Scientist: The target is a plasmid-related antirestriction protein from Gammaproteobacteria: MVIFTTMGQFCDDYLGGYWEYCTLSNGGAFIYPDLPQETLTLFNPHNGNEANVSCEAAGIAVCLMMYSLWSFQTESDILVDRFYQLHDYAAQHPERSAIFHLID

The starting design is a 94-residue minibinder: HARRAARRERFFAENRERLIRQGRYMLRELARNPPRTDAALRRLLRIIAQTYRFLGVDAEGFVGIVLDAAAGNPRLRRRVARVLESDPDILAAQ

Predicted starting complex, target first:
Amino acid sequence: MVIFTTMGQFCDDYLGGYWEYCTLSNGGAFIYPDLPQETLTLFNPHNGNEANVSCEAAGIAVCLMMYSLWSFQTESDILVDRFYQLHDYAAQHPERSAIFHLID
Amino acid sequence: HARRAARRERFFAENRERLIRQGRYMLRELARNPPRTDAALRRLLRIIAQTYRFLGVDAEGFVGIVLDAAAGNPRLRRRVARVLESDPDILAAQ
């Protein structure tokens, strides 16, 4: 599955596990890994950016990238909507600076 | 309808600029800090190929771009050519 592969590319310590599904009041959604670590170190090979983030923030960052890429692949207005819905949530998140740095 | 079309246009324009910047970064890293193993090189080339595929570059164009990025390092250029030949999935559409 593409999300597990993407997570593995960004996090050397990712060994799999459960993912939690979250819905947003604005209609968006994302998933994040349910891992015991308080923080994860992620590295984005596409831009060389690194950040220490919670599991939730890691999921947000990975899902933003996947919504963006799937939108390009499918030319889907629905996935563009999902991207902006999650982006709006991320903009209010305590870890917003790390999330947006990772996906830059 | 007009609002949705304008938002879609901005989305793709901004994401296109990001993909171009990311492609340039990865090509620079390939040239400056080449992966030490062919397995690591293969993984990097898959990521770069995906980025250029989203930008609309076909397989022939991608091969030209990456070999040109490696032009100053003949050993790297031969490694890139070998990996691309041995792993045709890198060039395949997804």

How does it sit?

Colleague: Its first helix, which includes positions 4 through 26, lies along the target, with arginines near acidic residues and phenylalanines against a largely nonpolar patch. Its second helix adds Ile47 and Phe54. All structures and binding outcomes here are computed, not measured.

Scientist: Would R4E with M26V tighten or loosen the binder's grip?

Colleague: Loosen it sharply, by prediction. Arg4 originally pairs with target Asp81, and Met26 rests against target Pro45 and His46. Glutamate could repel the aspartate and valine could fall short, but no reliable pose emerges to check either idea.

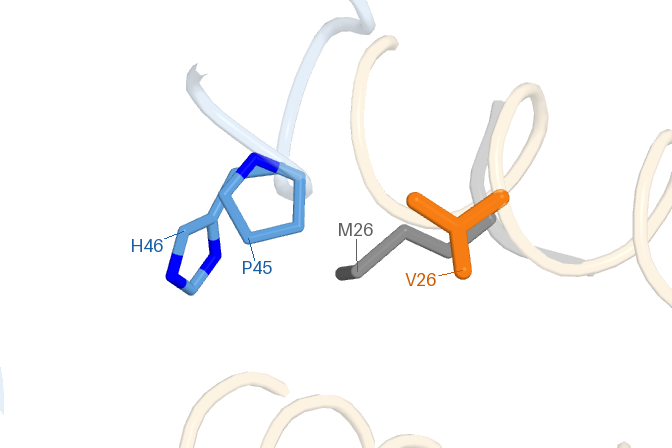
M26V overlaid on the parent's pose near target Pro45 and His46, with the old side chain gray, the new one orange and target residues blue. These views use one predicted model apiece and draw its polar contacts as dashes; the text follows the consensus of the predictions, so the two can differ.

Scientist: Does F11I with F54E bind better or worse than the parent?

Colleague: Far worse, the prediction says. The parent's Phe11 nestles among target Ser68, Ser71, Val80, Phe83 and Tyr84, while its Phe54 meets target Leu69 and Gln73. The variant cannot be placed confidently. Charge beside a leucine may be costly, though both rings change together.

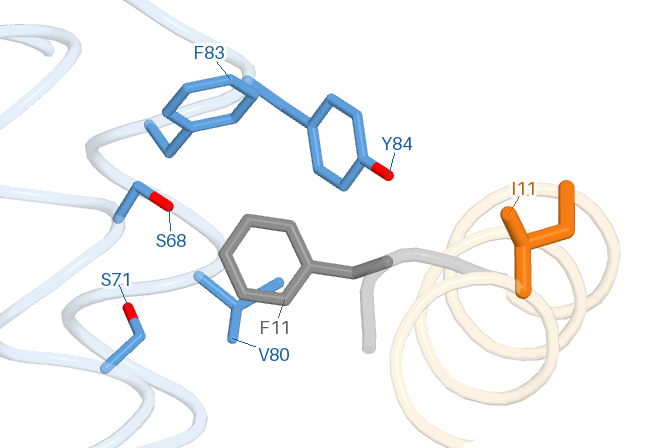
F11I overlaid on the parent's pose near target Val80, Phe83 and Tyr84.

Scientist: Is N15Q with V83I stronger, weaker or unchanged?

Colleague: Stronger, as modelled, and both mutations carry forward. Gln15 keeps the hydrogen bond to target Ser68 and leans against that serine instead of target Phe72. Binder Arg18 gains a hydrogen bond to the target's Ile103 backbone. Binder position 83, in the fourth helix, makes no steady target contact either way. Glutamine's reach may help, but it isn't tested alone.

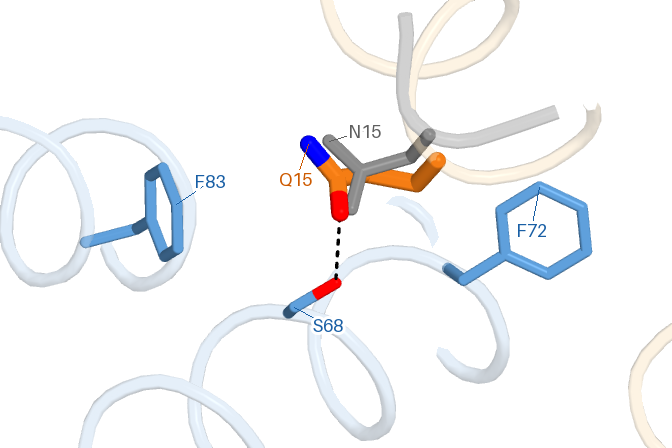
N15Q with target Ser68, Phe72 and Phe83.

Scientist: Would I47L tighten or loosen the grip?

Colleague: It is predicted to tighten it, making this the new parent. Ile47 touches target Gln9, Pro45 and His46, whereas Leu47 keeps only the proline, which binder Met26 stops touching. Those losses don't explain the gain. Perhaps leucine, branching farther from the backbone, suits the helix better.

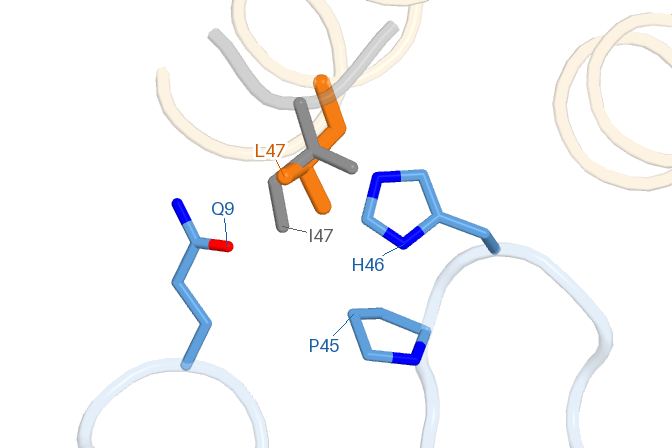
I47L with target Gln9, Pro45 and His46.

Scientist: Suppose I order L19M with Q22N. Better or worse?

Colleague: Worse; predicted binding drops. Met19 touches target Phe72 as leucine does, and binder Phe54 picks up that ring too. Asn22 stays against target His46 but loses glutamine's hydrogen bond to the target's Asp104 backbone, plausibly because it is shorter. Either mutation could be responsible.

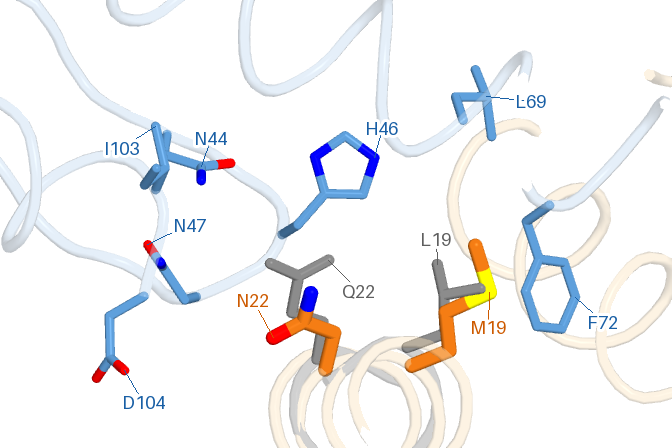
Q22N and L19M with target His46, Phe72 and Asp104.

Scientist: How would you classify R18D with L47Y?

Colleague: As a weaker binder, by prediction. Tyr47 reaches target Gln9 and His46 as well as Pro45, but Asp18 gives up arginine's hold on target Ile103 and Asp104. Binder Arg21 and Gln22 also lose their bonds to that aspartate. An added acid may unsettle this acidic corner, although tyrosine could contribute.

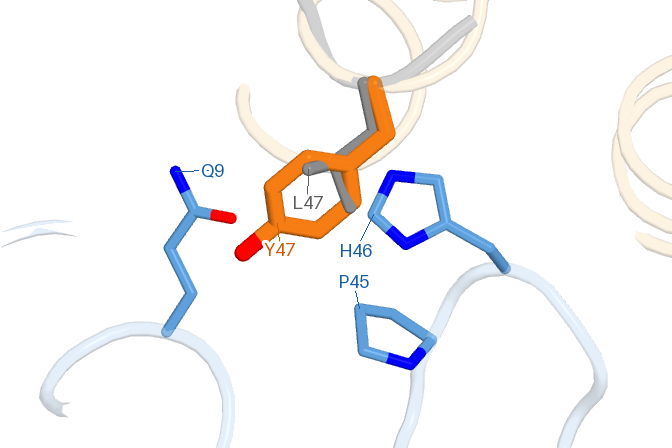
L47Y with target Gln9, Pro45 and His46.

Scientist: What do F11I and R16K do to the grip?

Colleague: They tighten it in the model, and both join the parent. Ile11 lets go of target Ser71 but keeps Val80, Phe83 and Tyr84, so that patch apparently needs no ring. Lys16 lies against target Phe72, as arginine does. Binder Arg7 gains a backbone hydrogen bond to target Tyr84, and binder Gln15 gains packing against target Ser68 and Leu69. Meanwhile, binder Arg8 and Gln22 lose bonds to target Glu75 and Asp104, respectively. Neither mutation earns sole credit, but F54E now looks the likelier culprit in the earlier pairing.

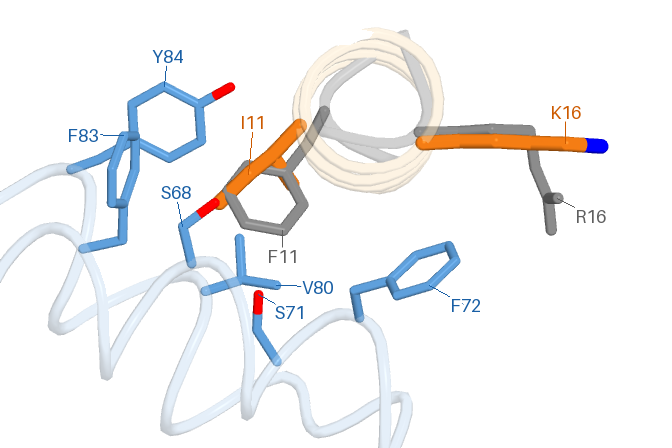
F11I and R16K with target Phe72, Val80, Phe83 and Tyr84.

Scientist: Is R7Y with R21G better or worse than that parent?

Colleague: Much worse in predicted binding, with no dependable pose. In the parent, Arg7 engages target Tyr84 and Arg21 forms a salt bridge with target Asp104. Glycine removes that charge and tends to destabilize helices, but its effect can't be separated from tyrosine's.

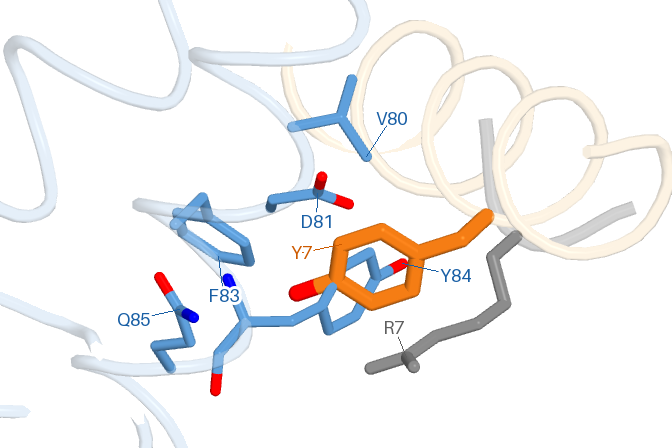
R7Y overlaid on the parent's pose near target Asp81 and Tyr84.

Scientist: And F54R: stronger, weaker or no change?

Colleague: No real change is predicted, so the parent stays. Arg54 keeps target Leu69 and drops Gln73, while binder Arg8 and Gln22 regain bonds to target Glu75 and Asp104. Arginine's long hydrocarbon stem may partly replace the ring.

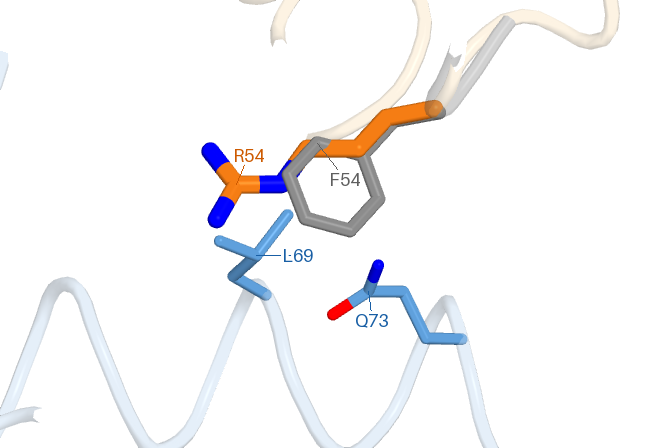
F54R with target Leu69 and Gln73.

Scientist: Would F12D with F54I tighten or loosen things?

Colleague: The modelled grip loosens greatly, and the placement becomes uncertain. The parent's Phe12 lies against target Ser71, Phe72, Glu75 and Val80. Aspartate would sacrifice that packing and put like charges together. Isoleucine might also fit poorly against target Leu69.

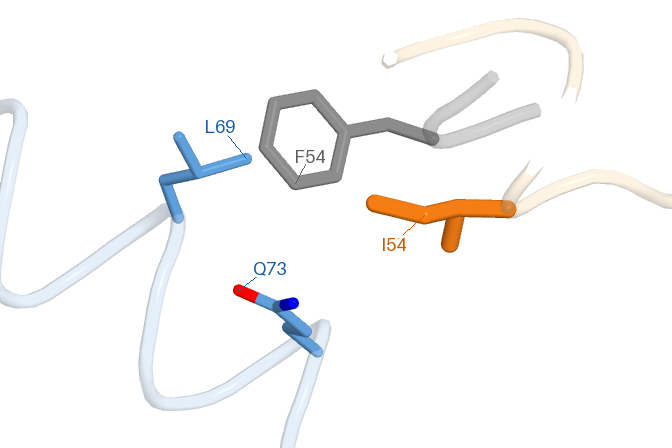
F54I overlaid on the parent's pose near target Leu69 and Gln73.

Scientist: Should I expect better or worse binding from R18Q with Y25F?

Colleague: Expect far worse. Glutamine removes binder Arg18's charge beside target Asp104, and phenylalanine removes the hydroxyl from a ring lying along target His46, Asn47 and Gly48. With two mutations and no trustworthy pose, the cause stays open.

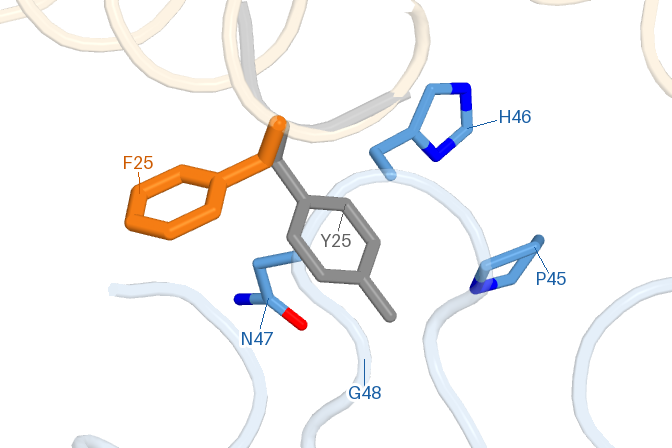
Y25F overlaid on the parent's pose near target His46, Asn47 and Gly48.

Scientist: Where does F12D with F54T belong?

Colleague: Among the much weaker predicted binders, again without a settled pose. Threonine offers target Leu69 less nonpolar surface than phenylalanine does. Aspartate near target Glu75 is the recurring suspect, though both designs containing it also change binder position 54.

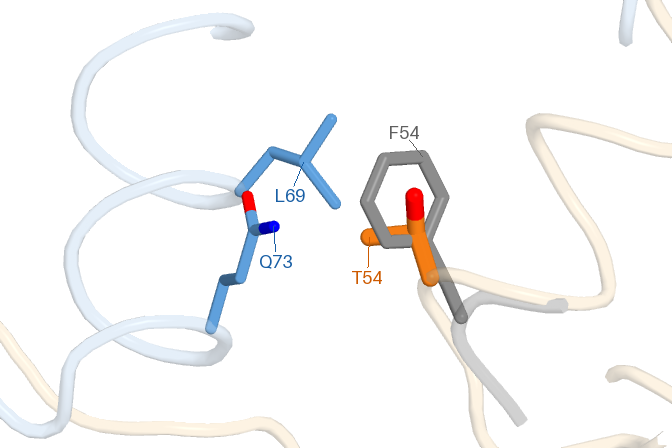
F54T overlaid on the parent's pose near target Leu69 and Gln73.

Scientist: Does K16V tighten or loosen the hold?

Colleague: It loosens the predicted hold severely, leaving no convincing pose. Lysine and arginine here both reach target Phe72. Valine is short, uncharged and less comfortable in a helix, and any of those could matter.

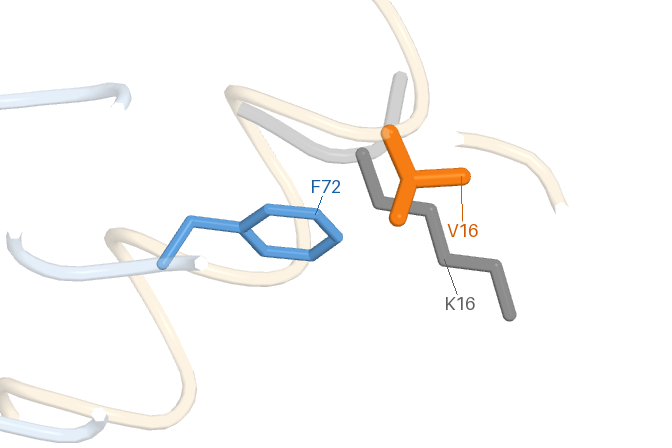
K16V with target Phe72.

Scientist: If I order Q22E, is it better or worse?

Colleague: Far worse, as computed. Binder Gln22 touches target His46, close to target Asp104. Glutamate has nearly the same shape but is negative and cannot donate a side-chain hydrogen bond. Repulsion is a reasonable inference, although the variant's contacts are unresolved.

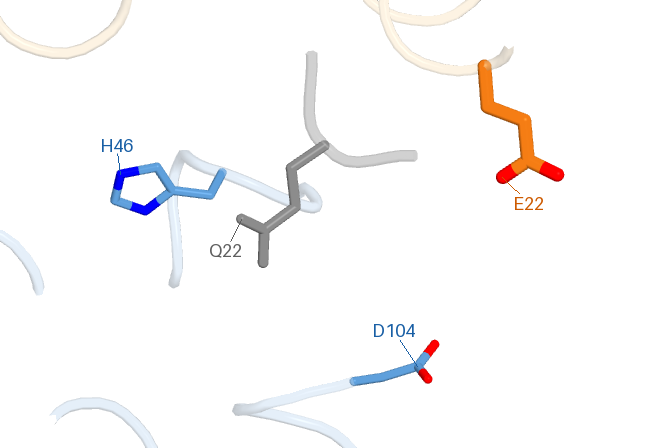
Q22E overlaid on the parent's pose near target His46 and Asp104.

Scientist: Is F12R stronger, weaker or unchanged?

Colleague: About unchanged in the prediction, and it isn't kept. Arg12 gives up target Ser71 and Val80 but still touches Phe72 and Glu75, adding a hydrogen bond to the former's backbone and a salt bridge with the latter. Binder Arg8 now covers target Val80. These gains may offset the lost ring.

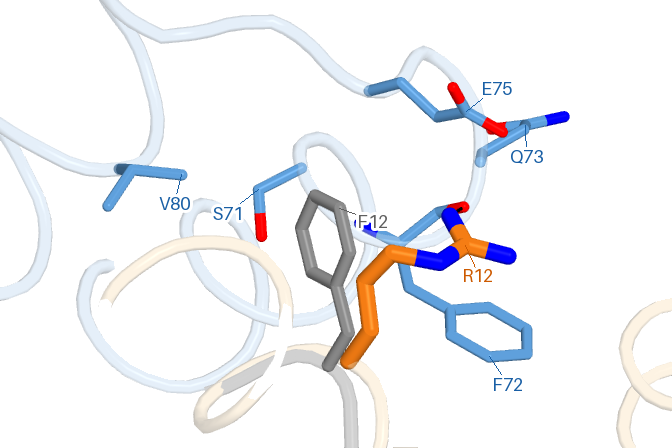
F12R with target Ser71, Phe72, Glu75 and Val80.

Scientist: Would R10F tighten or loosen the grip?

Colleague: Likely neither, by prediction, so the parent stands. Either side chain only grazes target Tyr84, suggesting a peripheral position. Binder Arg8 regains its bonds to target Glu75 without evident benefit.

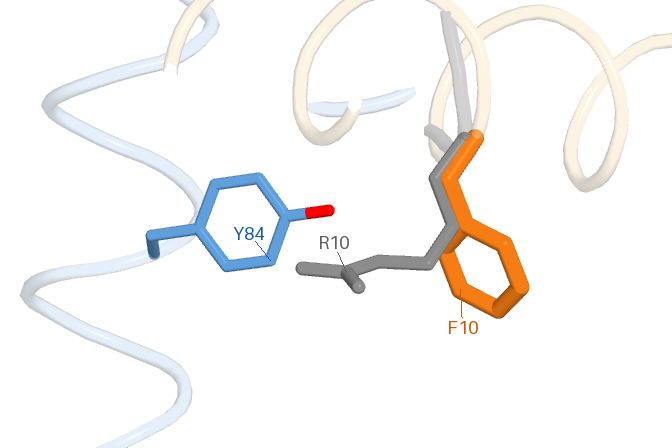
R10F with target Tyr84.

Scientist: Does F12Y with L19K bind better or worse?

Colleague: Much worse in the model. Tyr12 keeps target Ser71 and Phe72, hydrogen bonding to the serine's backbone, but loses Glu75 and Val80. Lys19 abandons leucine's packing against target Leu69 and Phe72, and binder Gln15 loses both too. Charge on this nonpolar patch may be the problem, though tyrosine could share the blame.

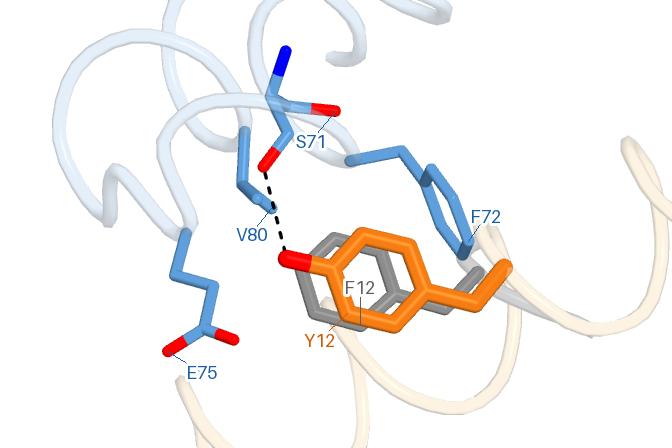
F12Y with target Ser71, Phe72, Glu75 and Val80.

Scientist: Which design comes out best overall?

Colleague: The one carrying F11I, N15Q, R16K, I47L and V83I, which has a confidently modelled interface and far better predicted binding than the start: HARRAARRERIFAEQKERLIRQGRYMLRELARNPPRTDAALRRLLRLIAQTYRFLGVDAEGFVGIVLDAAAGNPRLRRRVARILESDPDILAAQ

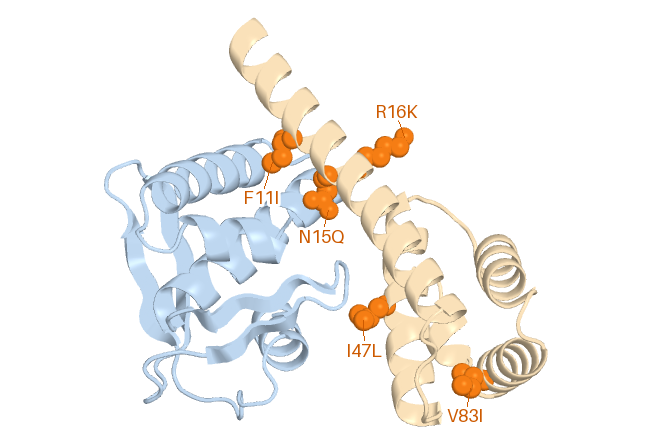
The final complex, with the target pale blue, the binder pale orange and side chains that differ from the start as orange spheres.

Scientist: So what does this target want from a binder?

Colleague: The predictions favor a helix with a nonpolar middle and positive flanks. Binder Ile11, Phe12 and Leu19 cover the patch around target Leu69, Phe72, Val80 and Tyr84, alongside a hydrogen-bonding Gln15 and a long-chained Lys16. Binder Arg4 and Arg8 pair with target Asp81 and Asp77, Arg7 holds target Tyr84, and Arg18 and Arg21 meet target Asp104. Binder Gln22, Tyr25, Met26 and Leu47 cover the target's loop around Pro45 and His46.

Binder positions 12 and 54 each accept phenylalanine or arginine, and extra contacts alone don't ensure better predicted binding. The clearest things to avoid are valine at 16 and glutamate at 22. On the less certain evidence of paired mutations, the predictions also disfavor acids at 4, 12, 18 and 54, lysine at 19 and glycine at 21.